User: A lone tryptophan sits in a helix of my target, a DNA-binding protein from Desulfovibrionaceae. How does a 92-residue minibinder meet the surface around it?

Target: MDIRGPFHNQKNAAKYCGYSPSTFCKKLKGYKLPMAGPDLKRYPQSVLDAWMENPEAFRPQKRRARHKPVQVKV

Starting binder: MPRNNRDDDDFDEELMDIMFGYARKLREYKEELERRLGEEEARRELRRLAERAKREHKEEVRRAARRHGKSVREAEEHFDEQARRLLRIFGL

Predicted structure:
Amino acid sequence: MDIRGPFHNQKNAAKYCGYSPSTFCKKLKGYKLPMAGPDLKRYPQSVLDAWMENPEAFRPQKRRARHKPVQVKV
Amino acid sequence: MPRNNRDDDDFDEELMDIMFGYARKLREYKEELERRLGEEEARRELRRLAERAKREHKEEVRRAARRHGKSVREAEEHFDEQARRLLRIFGL
């Protein structure tokens, strides 16, 4: 996946996606997005677009499911 | 009784879940259409199905707004804006 900017802080990433920062943060707890910047606090816009298109692609694997991926319906 | 910020957060999260459901429907349609049709014909058909699915998910938004005591008009406008971005992401 090509990582492309702009690169957003959390507040701007939430605004770009159209949600409050609190809702954005709460929802993100279920996903692992590739982050950027030296402190890994920046959200590449290309990553946000991909996430909005297919959130399931960014699900972390669970311990029991790590032998084989489990299909997760969204 | 006063309302608290948790109800607003619950409503926002429900709206986000509705939007994820819309995106999932679009992905399912796109995958199916691209298997059967050429790229341009699939995009044309997907645009038509996306408009139908948009209306269906917008009805879910209206119901959610009513349940949470929120402005239906504001929720619909927010959904329309988010749907426009989502469609752009899908190339529509």

Advisor: Binder helix 1 lies across that residue, the target's Trp51, while helix 3 runs past the target's Tyr16 to Tyr19 and Asp49 to Glu53. All structures and binding effects here are computed, not measured.

User: The binder's Arg27, in helix 1, hydrogen-bonds to the target's Asn54 and Glu53 backbone. What does R27K do?

Advisor: It is predicted to impair binding greatly, and the mutant has no reliable placement. Lysine keeps the charge, so arginine's reach and forked hydrogen-bonding tip probably matter.

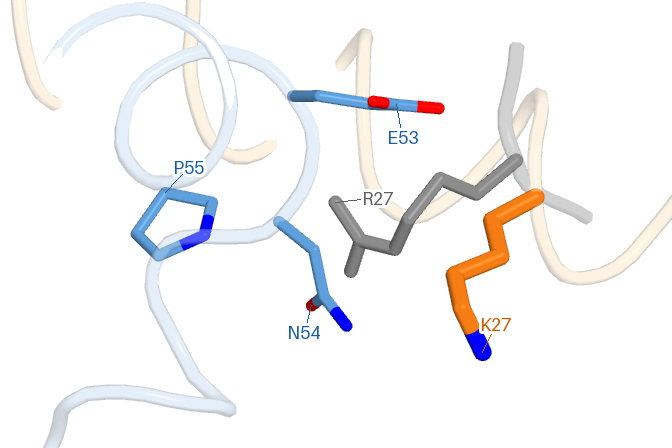
R27K beside the target's Glu53, Asn54 and Pro55, with the old side chain gray, the new one orange and target residues blue. Each close-up shows one of several predicted models, with close polar atoms joined by dashes; the text goes by what most predictions agree on, which may be fewer bonds.

User: And D17Q+R24W+K30M in helix 1? Asp17 forms a salt bridge with the target's Lys27, Arg24 has no steady partner, and Lys30 grazes the target's Glu53.

Advisor: Predicted binding is sharply reduced, with no dependable pose. Losing the salt bridge may contribute, but the changes cannot be separated.

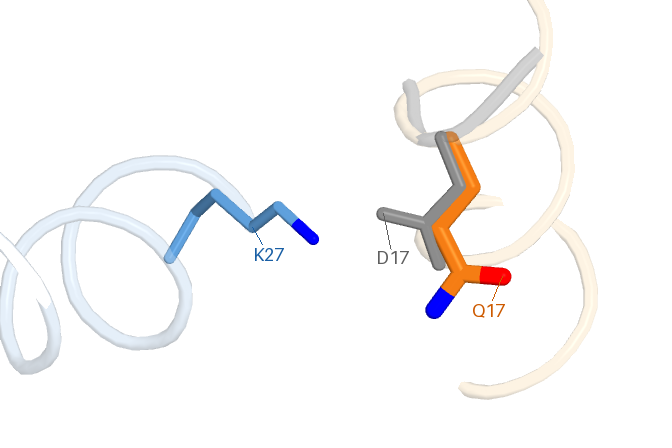
D17Q near the target's Lys27, overlaid on the parent's pose.

User: Asp12, in helix 1, rests against the target's Thr23. What about D12E?

Advisor: The predicted effect is strongly positive, making this the parent sequence. Glu12 packs against the target's Tyr19 and Thr23 and hydrogen-bonds to Thr23 and to Ser20's side chain and backbone. The extra methylene probably brings the carboxylate within comfortable reach.

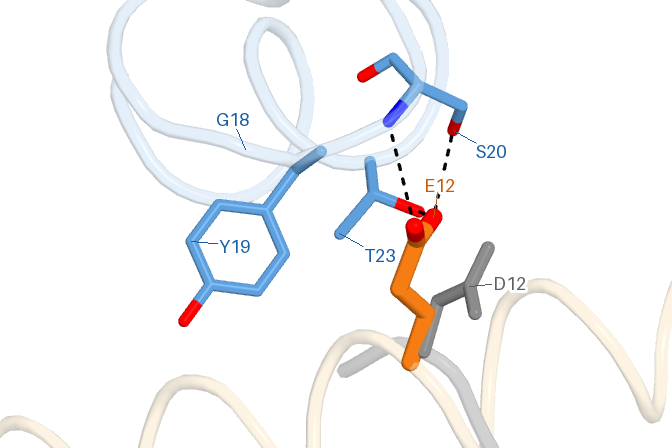
D12E with the target's Tyr19, Ser20 and Thr23.

User: How does D9F+F20E+R85L fare? In helix 1, Asp9 hydrogen-bonds to the target's Ser22, and Phe20 nestles among its Lys27, Tyr31, Trp51 and Pro55. Arg85, in helix 3, bonds to the target's Tyr16 backbone.

Advisor: It is computed to be highly unfavorable, and no convincing complex emerges. A charge in that largely nonpolar hollow is a plausible cause, though both other changes remove hydrogen bonds.

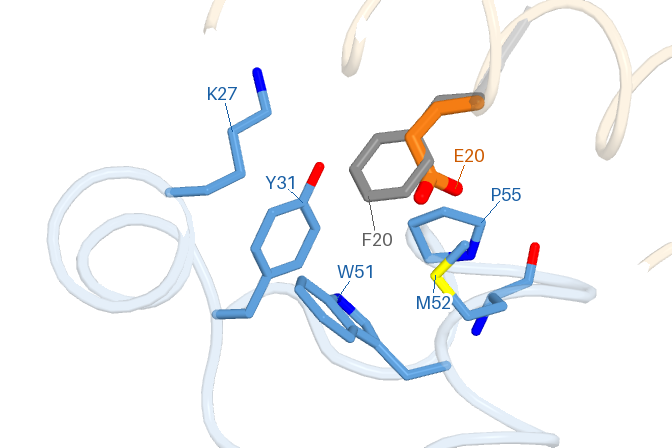
F20E among the target's Lys27, Tyr31, Trp51 and Pro55, overlaid on the parent's pose.

User: What about E12D+F90L, shortening Glu12 at the target's Ser20 and Thr23 and replacing helix 3's Phe90, which leans on the target's Glu53?

Advisor: Predicted binding is reduced. Leu90 still meets Glu53. Asp12 bonds to Ser20 but loses the Thr23 hydrogen bond and the target's Tyr19, again suggesting that length matters.

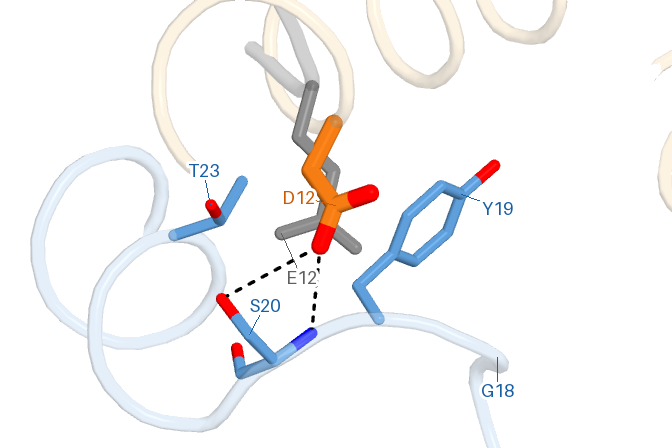
E12D with the target's Tyr19, Ser20 and Thr23.

User: And M1G+E13M? Met1 has no steady contact, while helix 1's Glu13 pairs with the target's Lys26 and touches its Lys27.

Advisor: This is predicted to improve binding and becomes the parent sequence. Met13 lies against the target's Thr23, Lys26 and Lys27. Covering the lysines' nonpolar stems may outweigh the salt bridge. Gly1 has no lasting partner, though its contribution is not isolated.

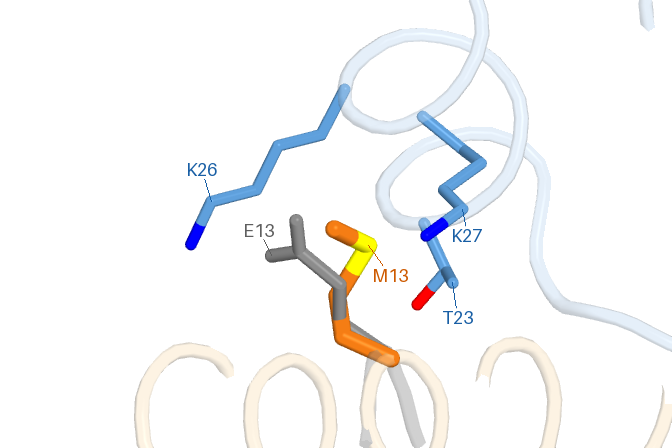
E13M with the target's Thr23, Lys26 and Lys27.

User: What of D9Q+M16F+A23H in helix 1? Asp9 bonds to the target's Ser22 and Thr23, Met16 fits among its Tyr19, Lys27 and Trp51, and Ala23 touches its Glu53.

Advisor: The predicted effect is strongly negative, leaving the pose uncertain. Rings at positions 16 and 23 may crowd the interface.

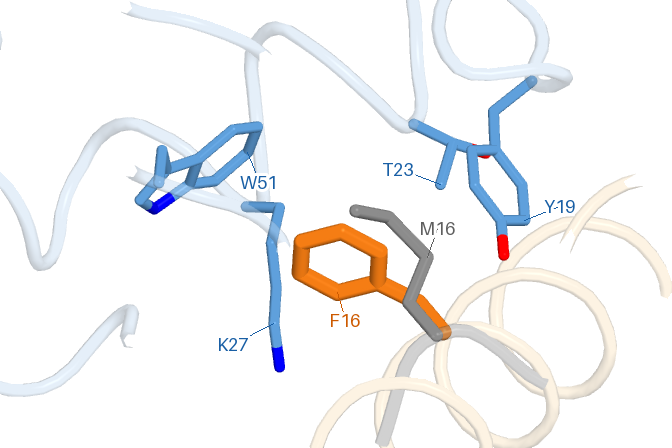
M16F among the target's Tyr19, Lys27 and Trp51, overlaid on the parent's pose.

User: And M16K+F90L, at the same Trp51 pocket and Glu53 contact on the target?

Advisor: Predicted binding is greatly reduced, without a trustworthy pose. F90L appeared earlier with a milder loss, so suspicion falls on Lys16, which would bury a positive charge beside the target's Lys27.

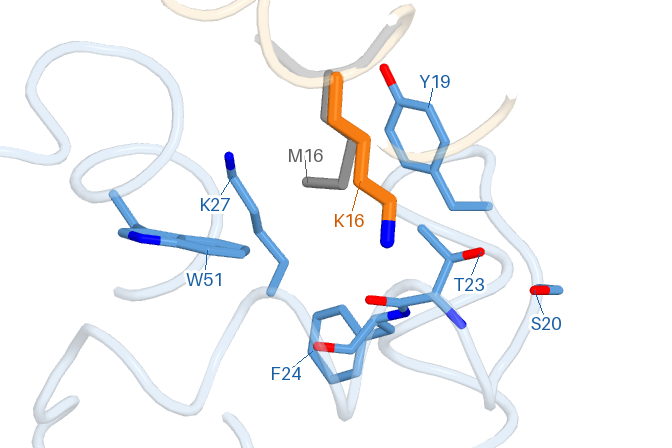
M16K among the target's Tyr19, Lys27 and Trp51, overlaid on the parent's pose.

User: What does D9A+L86D do? Asp9 bonds to the target's Ser22 and Thr23, and helix 3's Leu86 brushes its Met52 and Glu53.

Advisor: It is predicted to impair binding severely, and no settled pose results. Alanine cannot make those bonds, and Asp86 might repel Glu53.

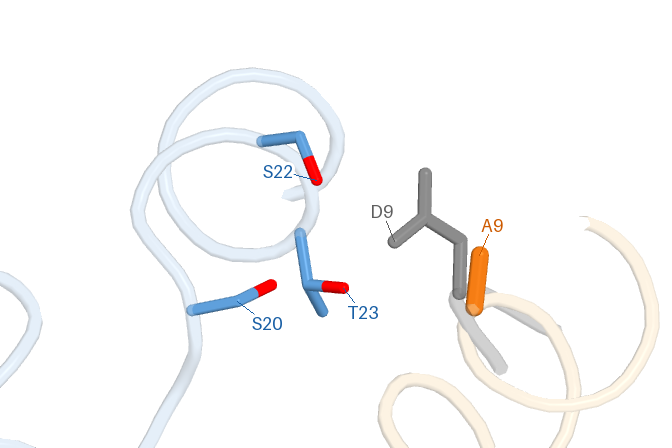
D9A near the target's Ser20, Ser22 and Thr23.

User: How about L86K+F90V, where both old residues face the target's Glu53?

Advisor: That is computed to be very unfavorable. Lys86 touches the target's Met52, but Val90 has no steady contact, and the binder's Ala23 and Ile89 lose the target's Glu53 and Asp49, respectively. This corner may need large nonpolar side chains.

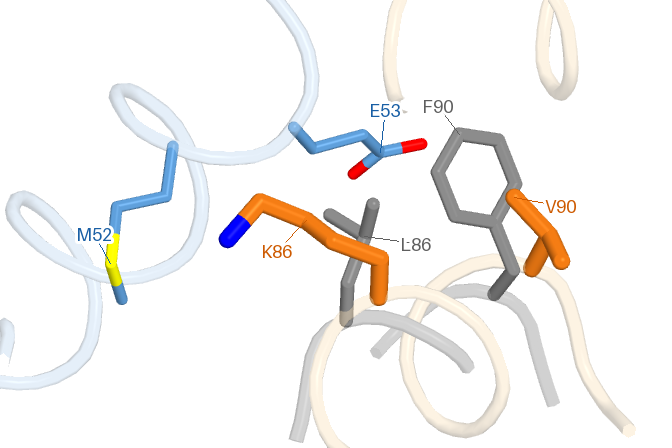
L86K+F90V beside the target's Met52 and Glu53.

User: And M16L+Q82H? Met16 reaches the target's Trp51, and helix 3's Gln82 bonds to its Cys17 backbone.

Advisor: Predicted binding is much reduced. Leu16 retains the target's Tyr19 and Lys27 but misses Trp51, while His82 merely rests on the target's Gly18. Lost reach or the lost hydrogen bond could be responsible.

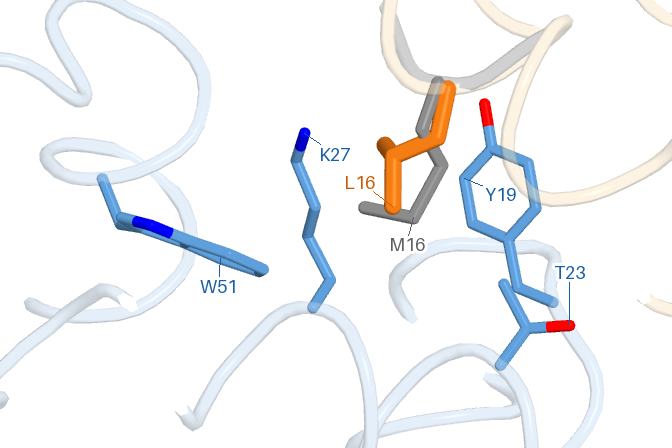
M16L with the target's Tyr19, Lys27 and Trp51.

User: What about E12S+L86N, altering Glu12's bonds to the target's Ser20 and Thr23 and Leu86's light touch on its Met52 and Glu53?

Advisor: The predicted effect is markedly negative. Ser12 only rests against Thr23, apparently too short for those bonds, and Asn86 just skims Met52.

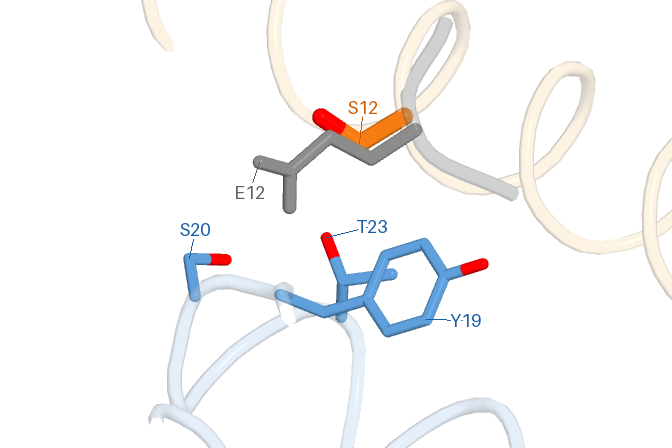
E12S with the target's Tyr19, Ser20 and Thr23.

User: And R27G+R85A? These arginines bond to the target's Glu53 and Tyr16 backbones, respectively.

Advisor: The pair is computed to be highly unfavorable, with no credible placement. Neither replacement offers side-chain hydrogen bonds, and glycine may loosen helix 1.

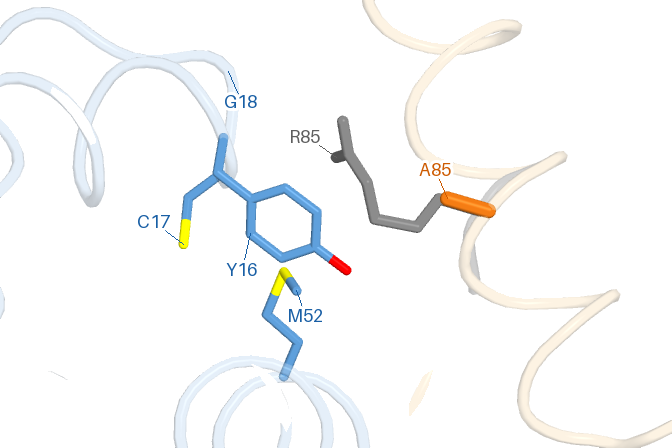
R85A near the target's Tyr16, Cys17 and Met52, overlaid on the parent's pose.

User: How does E12H+D17Y+H78I fare? Glu12 engages the target's Ser20 and Thr23, Asp17 its Lys27, and helix 3's His78 its Tyr19 and Gly18 backbone.

Advisor: It is predicted to impair binding heavily, and the pose is unresolved. Disturbing polar contacts on both helices is the likely reason.

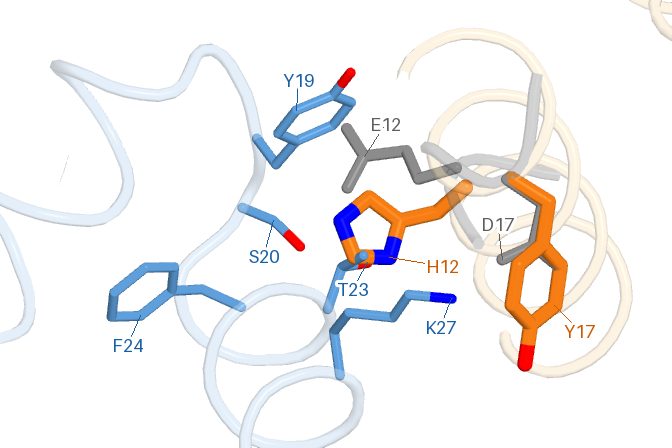
E12H+D17Y near the target's Ser20, Thr23 and Lys27, overlaid on the parent's pose.

User: What about K30R+H78Q+Q82N? Lys30 has no steady partner here, while His78 and Gln82 bond to the target's Gly18 and Cys17 backbones, respectively.

Advisor: Predicted binding is improved, and this becomes the parent sequence. Arg30 forms a salt bridge with the target's Glu53. Gln78 and Asn82 bond to the Gly18 backbone, and Asn82 also to the target's Tyr19. The binder's Leu86 and Ile89 settle against the target's Met52. Helix 3 may sit more snugly, but the credit cannot be divided.

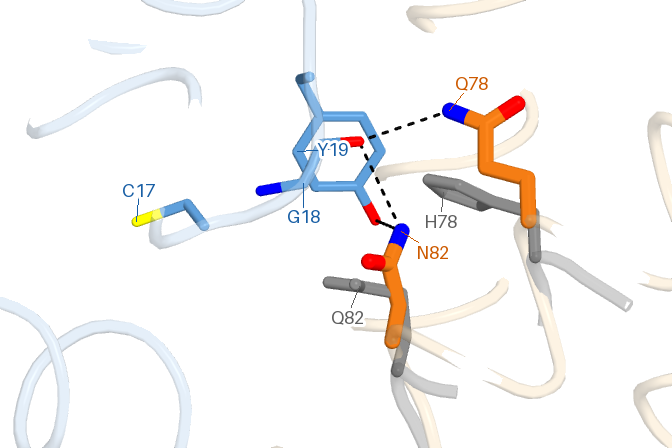
H78Q+Q82N beside the target's Cys17, Gly18 and Tyr19.

User: And R27K+R85V+F90K? Arg27 holds the target's Glu53 and Asn54, Arg85 its Tyr16 and Cys17 backbones, and Phe90 touches its Glu53.

Advisor: The predicted effect is strongly negative. Lys90 gains a salt bridge to Glu53, but the binder's Arg30 loses its own, and Lys27 and Val85 make none of the arginines' hydrogen bonds. R27K's earlier result suggests it could explain much of this.

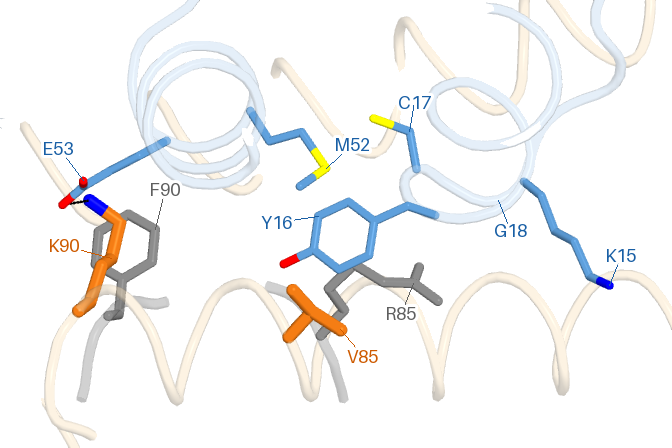
R85V+F90K near the target's Tyr16, Cys17, Met52 and Glu53.

User: What does D9E+F11W do in helix 1? Asp9 now only grazes the target's Ser22, Thr23 and Lys26, and Phe11 has no steady contact.

Advisor: Predicted binding is essentially unchanged, so the parent sequence stays. Glu9 bonds to Ser22 and pairs with Lys26, while Trp11 finds no partner. The binder's Asn82 loses its bond to the target's Gly18, perhaps offsetting the gain.

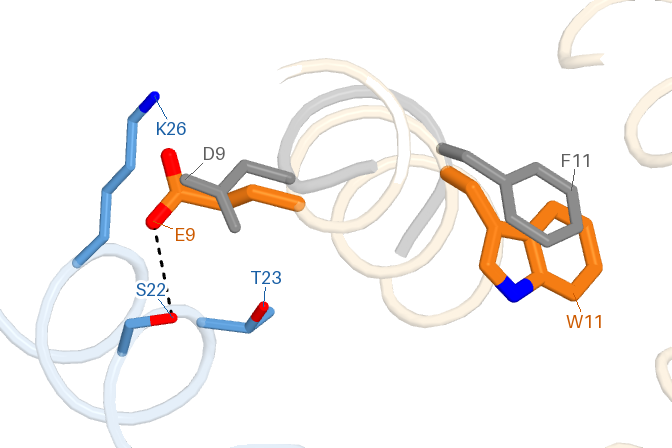
D9E+F11W near the target's Ser22, Thr23 and Lys26.

User: Which design comes out best?

Advisor: The mutant carrying M1G+D12E+E13M+K30R+H78Q+Q82N, which has a confidently modelled interface and is predicted to bind far better than the start.

Its sequence: GPRNNRDDDDFEMELMDIMFGYARKLREYREELERRLGEEEARRELRRLAERAKREHKEEVRRAARRHGKSVREAEEQFDENARRLLRIFGL

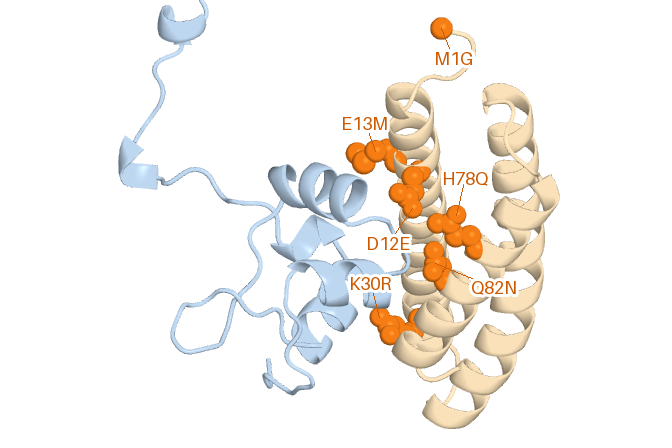
The final complex, with the target pale blue, the binder pale orange and side chains differing from the start as orange spheres.

User: So what does this target want?

Advisor: On binder helix 1, the predictions favor Met16 and Phe20 against the target's Trp51, with Met13 and Asp17 respectively covering and pairing with its Lys27. They favor long polar side chains at either end: Glu12 for the target's Ser20 and Thr23, and Arg27 and Arg30 for its Glu53 and Asn54 region. On helix 3, they favor hydrogen-bond donors (Gln78, Asn82, Arg85) facing the target's backbone from Tyr16 to Gly18, then nonpolar Leu86, Ile89 and Phe90 over its Met52 and Glu53.

They argue against shortening position 12, putting lysine at 27, placing charges at 16 or 20, and making 86 polar. Only D12E and R27K appear alone, so the remaining preferences are inferred from contacts and combined changes.